# Fitting a helical minibinder to an acidic phage protein surface

How does a small protein grip a surface that is both charged and greasy? The target here, a phage protein from Morganellaceae, offers a site where aspartates lie among tryptophans, prolines and exposed loop backbone. Covering nonpolar groups is generally favorable, but polar groups that lose their water need new partners.

Target sequence: MINNSFHLTQIIASVWGDPSDITDAIWQAGYRKPERGEKEIAALTIDIMEGVPDIVPYNLRPKNLDDILSWELNDIIFDATWSDKVTPAGVAKIILENGYQKGGE

Starting sequence of the 80-residue minibinder: SKNKIAKQILKFRDQGLGTDNPDIVRKIFRDMVEYLEDNGVVITKKIEKFVKILHYLLFKGEKKSFSKLMYRVIEEVNAQ

Computed backbone of the complex, before any changes:
């Protein structure tokens, strides 16, 4: 989905701020990684859930596959937005390099 | 000392609670991680994950859970 670089950059720029807001906008726009096997998804689920302390309120804990997949995206966006000299285009590039595409499953 | 580091971590907590500007919050957490590294603290995978969850809790308005997790960061630092 190389032709989505401009579109993704525009989305990120329009909601620039908290990584979770950026994640929500990208998720709502339909960006997903290609489907992965059951073993890979199980490993991802374990890794994410081990990183969610019990003090996190229930309503904010991941509850289903879509939650796990969106937490993965949020983790990527958090890392991408960590530095002082980050731009929406730079974040879009990192998301695409991680295999996200619109309408992908 | 570990007491000085813990007090500074709590100052970073107070700074995070005192703003809702995402760019300022991001700088506060970057400064906290840099401070810990400069003072010999290893940023383990666990501490790294706690920092990401702290950020998430703060912007979801979960100030109690945010404050509790900061004390767990102190516990992890003290365990080194």
């Amino acid at each position: 989905m190389i032709n989505n670089s401009f579109h993704l950059t525009q989305i990120i720029a329009s909601v620039w701020g908290d990584p979770s807001d950026i994640t929500d906008a990208i998720w709502q726009a339909g960006y997903r990684k290609p489907e992965r096997g059951e073993k890979e998804i199980a490993a991802l689920t374990i890794d994410i859930m081990e990183g969610v302390p019990d003090i996190v309120p229930y309503n904010l804990r991941p509850k289903n596959l879509d939650d796990i997949l969106s937490w993965e995206l949020n983790d990527i966006i958090f890392d991408a937005t960590w530095s002082d000299k980050v731009t929406p285009a730079g974040v879009a590039k990192i998301i695409l390099e991680n295999g996200y595409q619109k309408g992908g499953e | 000392s570990k007491n000085k580091i813990a007090k500074q971590i709590l100052k970073f907590r107070d700074q995070g609670l005192g703003t809702d500007n995402p760019d300022i919050v991001r700088k506060i957490f970057r400064d906290m991680v840099e401070y810990l590294e400069d003072n010999g603290v290893v940023i383990t995978k666990k501490i790294e994950k706690f920092v990401k969850i702290l950020h998430y809790l703060l912007f979801k308005g979960e100030k109690k859970s945010f404050s509790k997790l900061m004390y767990r960061v102190i516990e992890e630092v003290n365990a080194q």

All structures and outcomes here come from computational prediction, with no assay behind them. Each step makes one or more substitutions in the running best and is compared with it.

## The target-facing sides of the binder's helices

What does R26D do in the binder's second helix? The predicted effect is strongly negative. Arg26 hydrogen bonds to the backbone of target Gly17 and Thr81 and rests against Thr81 and Trp82. With aspartate, the binder cannot be placed reliably. A short acid probably fails because it has neither arginine's reach nor its hydrogen bond donors.

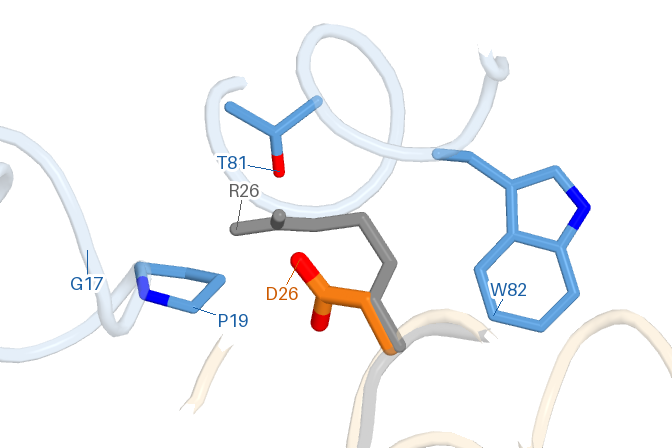
R26D laid onto the earlier pose, with the old side chain gray, the new one orange, and target Gly17, Pro19, Thr81 and Trp82 blue. These views use one predicted model apiece and draw its polar contacts as dashes; a bond that most other predictions lack is treated as absent in the text.

How about F50M, in the third helix? Predicted binding is essentially unchanged. Binder Phe50 lies against target Pro53, whereas methionine makes no consistent contact, so the ring seems to contribute little. The starting design remains the running best.

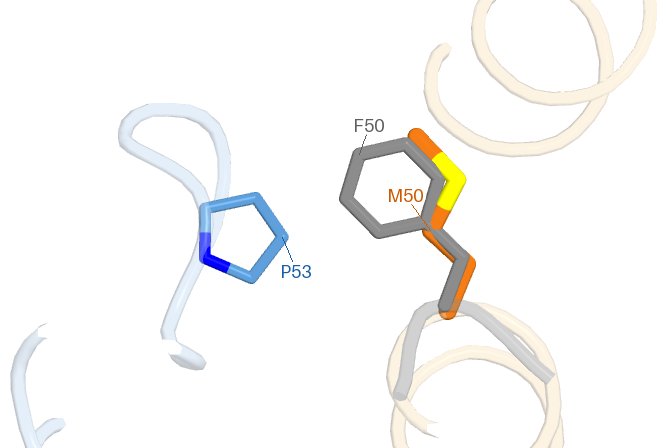
F50M beside target Pro53.

What follows from L57R, further along that helix? The variant ranks far lower. Binder Leu57 only grazes target Val56, Pro57 and Leu60, yet arginine leaves no dependable model of the complex. A long, charged side chain may be hard to accommodate in this nonpolar spot.

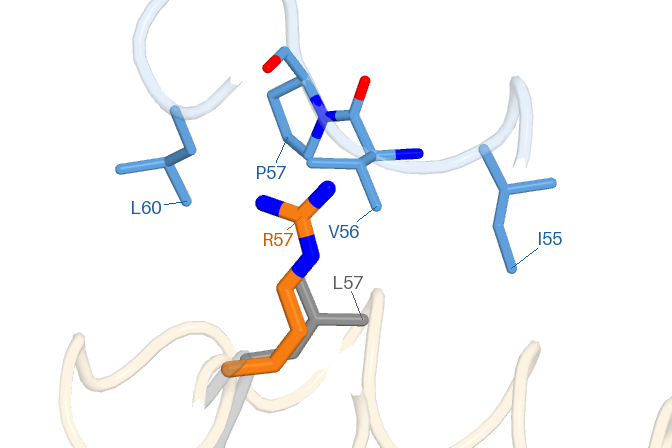
L57R overlaid on the earlier pose, near target Ile55, Val56, Pro57 and Leu60.

And L57W, at the same position? Predicted binding is again sharply reduced, and the bound arrangement is uncertain. Tryptophan is neutral, so charge cannot explain both results. Leucine's light contacts explain little, but both replacements are larger and may crowd the interface or the binder's own fold.

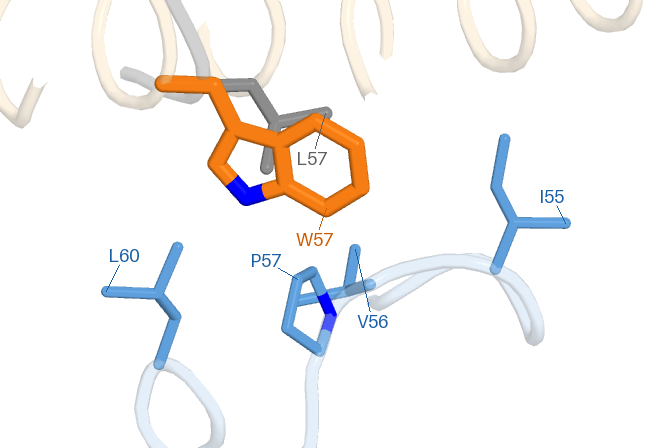
L57W with target Ile55, Val56, Pro57 and Leu60.

Back in the second helix, what does F29L do? It ranks about level and is not kept. Binder Phe29 presses against target Trp82, while leucine just brushes it, suggesting that an aromatic ring is optional here.

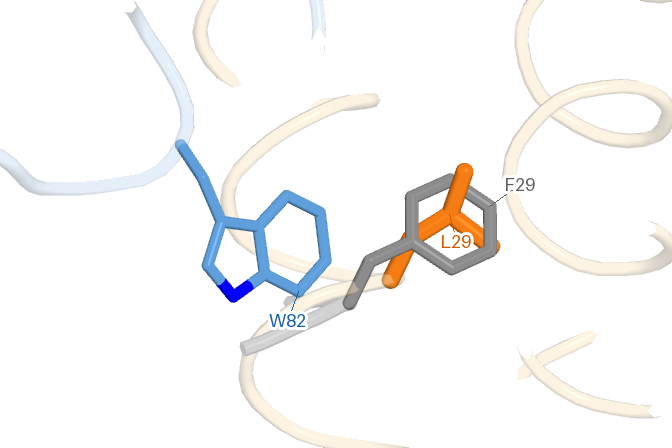
F29L next to target Trp82.

What happens with R30K/L69R, spanning the second and fourth helices? The pair is predicted to impair binding severely. Binder Arg30 lies against target Trp82, hydrogen bonds to its backbone and forms a salt bridge with Asp84, while binder Leu69 covers target Ile55. The variant has no trustworthy pose. Losing arginine's bonding geometry or placing charge beside isoleucine could be responsible, but the effects cannot be separated.

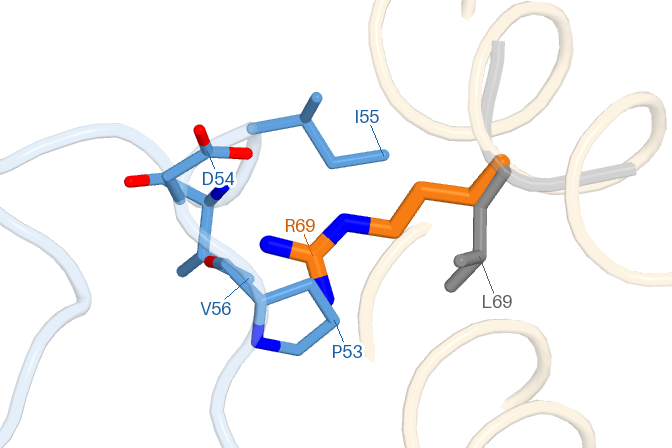
L69R superimposed on the earlier pose, with target Pro53, Asp54, Ile55 and Val56.

## Around the target's loops

How does D23F fare in the second helix? Predicted binding is improved, and this becomes the running best. Binder Asp23 has no regular partner on the target, but phenylalanine settles against target Trp16 and Gly17. Adding nonpolar contact while removing an acid near an acidic surface plausibly helps. Elsewhere, binder Pro22 meets target Asp18, and binder Lys49 trades its salt bridge with target Asp47 for a hydrogen bond to the backbone of target Ile48.

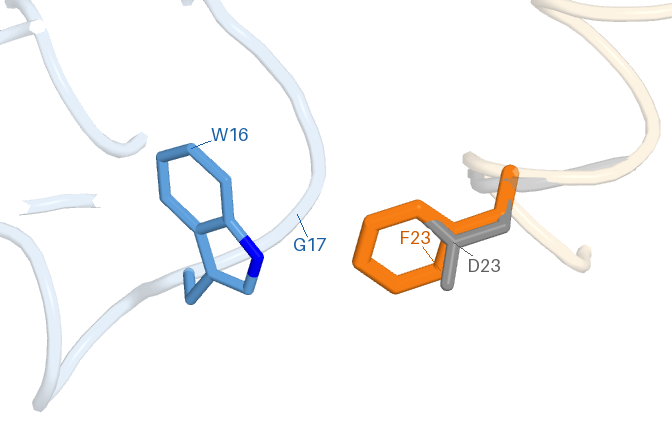
D23F alongside target Trp16 and Gly17.

With Phe23 in place, what comes of R30E/K60R? This design ranks far lower. In the third helix, binder Arg60 keeps lysine's contact with target Leu60 and adds a salt bridge to Asp24. Binder Glu30 still touches target Trp82, but loses the backbone hydrogen bond and brings negative charge close to Asp84. Repulsion is a plausible cause, although neither substitution is tested alone.

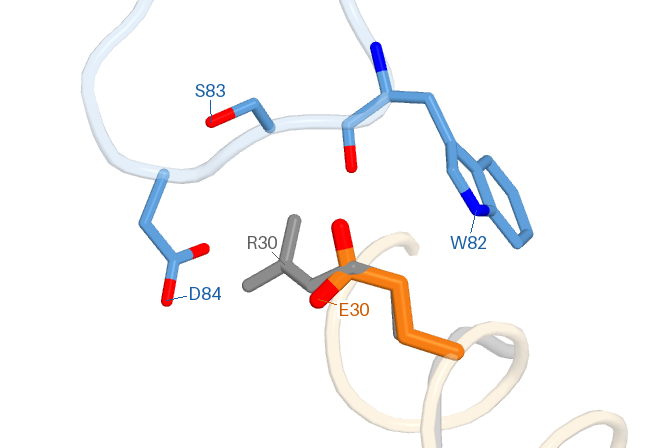
R30E with target Trp82, Ser83 and Asp84.

What about F59R/E62I, in the third helix and the following loop? The predicted effect is neutral, and neither is retained. Binder Arg59 stays against target Asp18 and adds a salt bridge, while binder Ile62 touches target Pro57 and Leu60 as glutamate does. Losses elsewhere, including binder Val51's contact with target Trp82, may offset the gains.

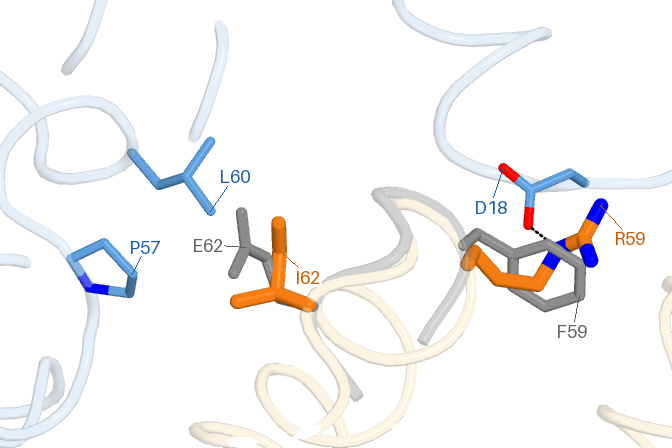
F59R/E62I near target Asp18, Pro57 and Leu60.

Where does F50Y land? It ranks alongside the running best, so binder Phe50 stays. Both rings rest on target Pro53. Together with the methionine result, this suggests a tolerant position.

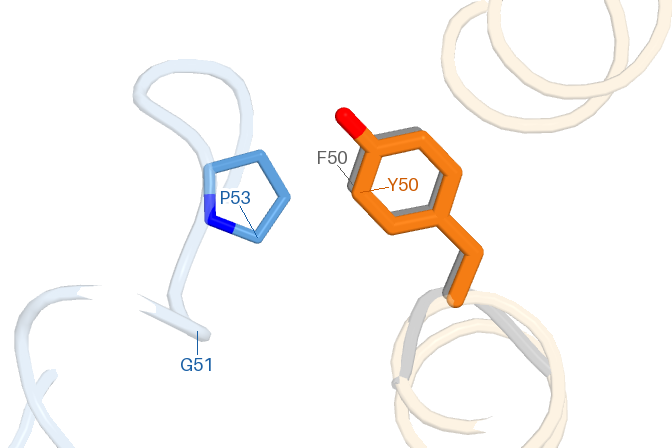
F50Y with target Gly51 and Pro53.

What is the effect of F59M? The design ranks higher and is carried forward. Binder Met59 contacts target Asp18 just as phenylalanine does. Binder Lys49 switches back from target Ile48 to its Asp47 salt bridge, and binder Arg30 loses its packing against target Asp84. The flexible methionine may fit more comfortably, but the contacts do not clearly explain the gain.

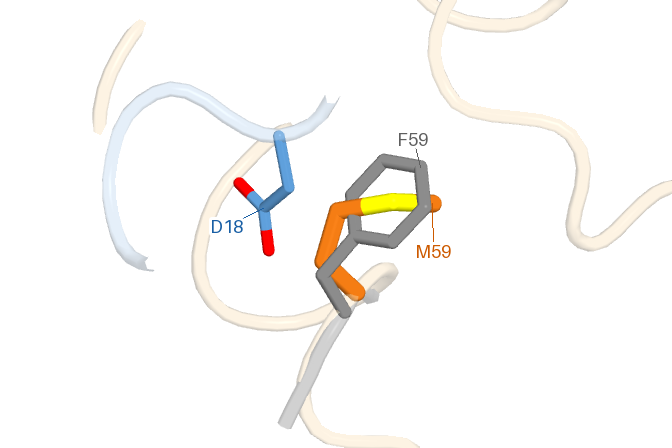
F59M beside target Asp18.

## The target's aromatic residues and Leu60

What does F29L/H55M bring? The predicted effect is positive, and both substitutions join the running best. Binder Leu29 keeps contact with target Trp82, binder Met55 takes histidine's place against target Pro19 and Phe78, and binder Ile53 now reaches target Trp71. Methionine may suit its nonpolar neighbors better than a polar ring does. The earlier neutral result for F29L points toward H55M, though that comparison uses a different background.

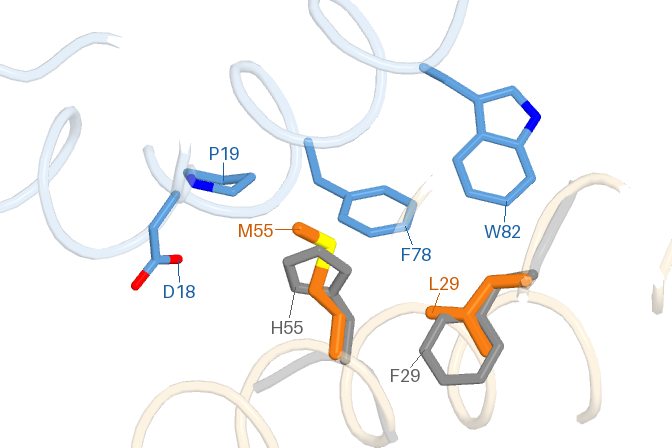
F29L/H55M among target Asp18, Pro19, Phe78 and Trp82.

How does R30T compare? Predicted binding is reduced. Threonine still touches target Trp82, but arginine's hydrogen bond to that backbone and its salt bridge with target Asp84 both disappear. This single substitution suggests that binder Arg30's polar interactions matter beyond its packing.

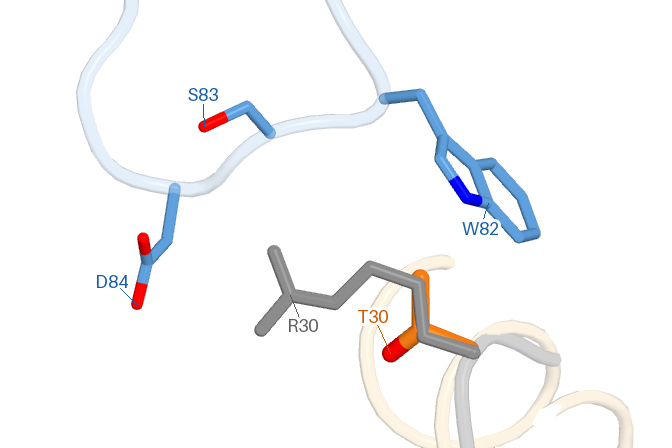
R30T near target Trp82, Ser83 and Asp84.

What happens with Y56L/K68Q, in the third and fourth helices? Predicted binding is about unchanged, and the pair is set aside. Binder Tyr56 spans target Ser20, Leu60 and Trp71, whereas leucine keeps only Trp71. Binder Gln68 lies against target Ile55 as lysine does. The tyrosine's wider coverage appears dispensable here.

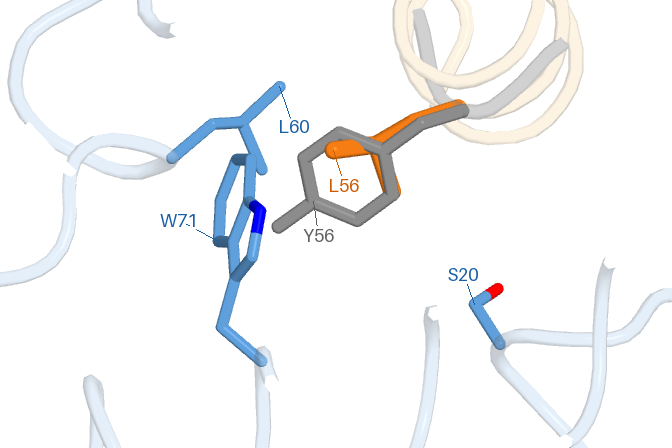
Y56L with target Ser20, Leu60 and Trp71.

And K60I, in the third helix? It is predicted to impair binding. Isoleucine preserves the contact with target Leu60, and binder Leu69 gains one with target Pro53. However, binder Tyr56, Glu62 and Arg72 lose their packing against target Trp71, Pro57 and Ile55, respectively. The branched side chain may shift how the binder sits.

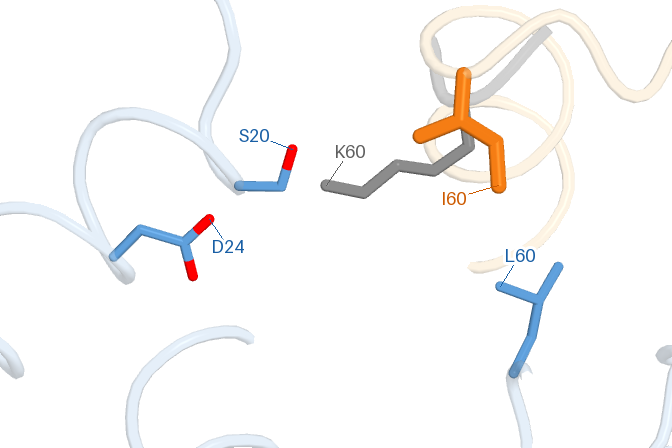
K60I near target Ser20, Asp24 and Leu60.

What does R26N/R30W do in the second helix? The predicted effect is strongly negative, with no reliable placement of the binder. The two arginines supply hydrogen bonds to the backbone of target Gly17, Thr81 and Trp82, plus the Asp84 salt bridge. Short asparagine and bulky tryptophan, both uncharged, probably cannot rebuild that network, though each one's share of the loss is unknown.

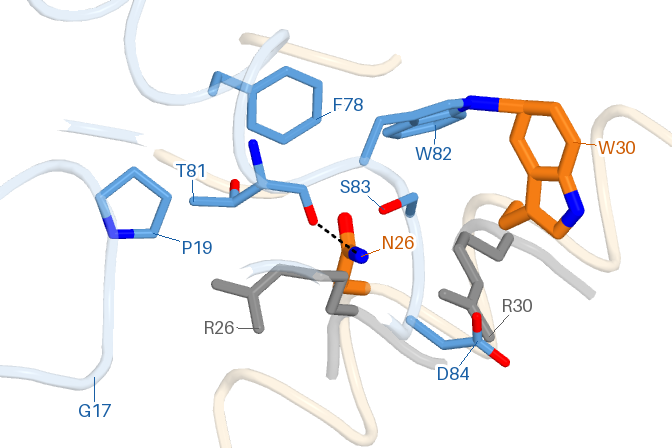
R26N/R30W with target Gly17, Pro19, Phe78, Thr81, Trp82, Ser83 and Asp84.

How does I24V/Y56L turn out? It ranks about the same, leaving the running best in place. Neither isoleucine nor valine at position 24, in the binder's second helix, consistently touches the target. Binder Leu56 again keeps target Trp71 while giving up Ser20 and Leu60, supporting the idea that a smaller nonpolar side chain suffices.

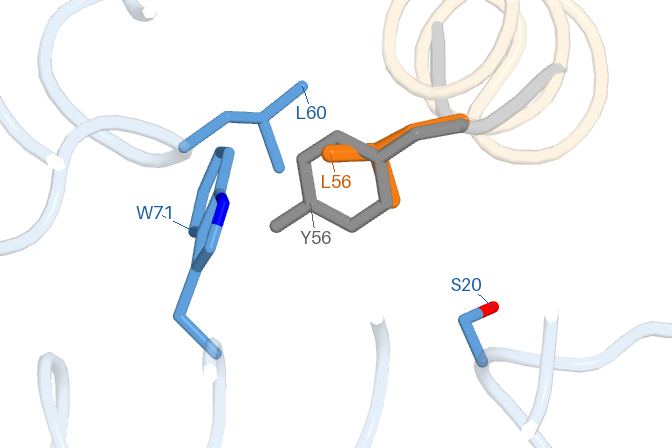
Y56L beside target Ser20, Leu60 and Trp71.

## The whole interface

The best design overall carries D23F/F29L/H55M/F59M and ranks far higher than the start, with a confidently predicted interface.

Its sequence: SKNKIAKQILKFRDQGLGTDNPFIVRKILRDMVEYLEDNGVVITKKIEKFVKILMYLLMKGEKKSFSKLMYRVIEEVNAQ

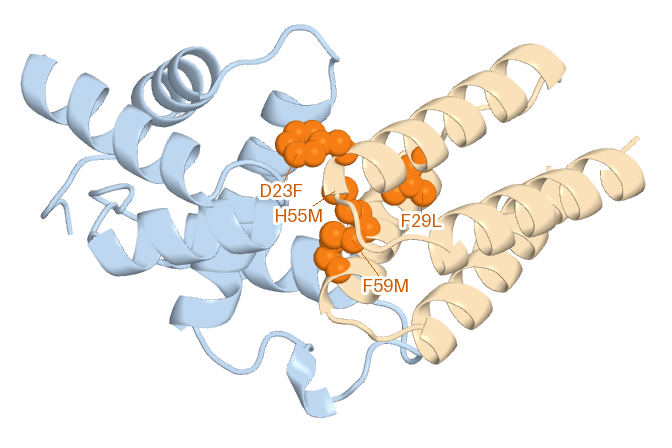
The final complex, with the target pale blue, the binder pale orange and side chains that differ from the start as orange spheres.

The predictions favor long, positively charged side chains facing the target's loop backbone and acids. Binder Arg26 and Arg30, both against target Trp82, are the clearest cases, since every variant replacing either ranks lower. Binder Lys49, Lys52 and Arg72 also pair with target Asp47, Asp79 and Asp54 in the model, although no step tests them.

Around those polar contacts, the predictions favor nonpolar packing: binder Phe23 on target Trp16 and Gly17, and probably binder Met55 on target Pro19 and Phe78. Methionine is also preferred at binder position 59, beside target Asp18, while positions 57 and 60 are best left as leucine and lysine. Binder positions 29, 50 and 56 accept the other largely hydrophobic side chains tried.

The modelled results argue against shortening either key arginine, placing an acid at binder position 26 or 30, enlarging Leu57, or putting isoleucine at 60. They also caution against judging a design by an added salt bridge, because the variants that gain one to target Asp18 or Asp24 rank no higher.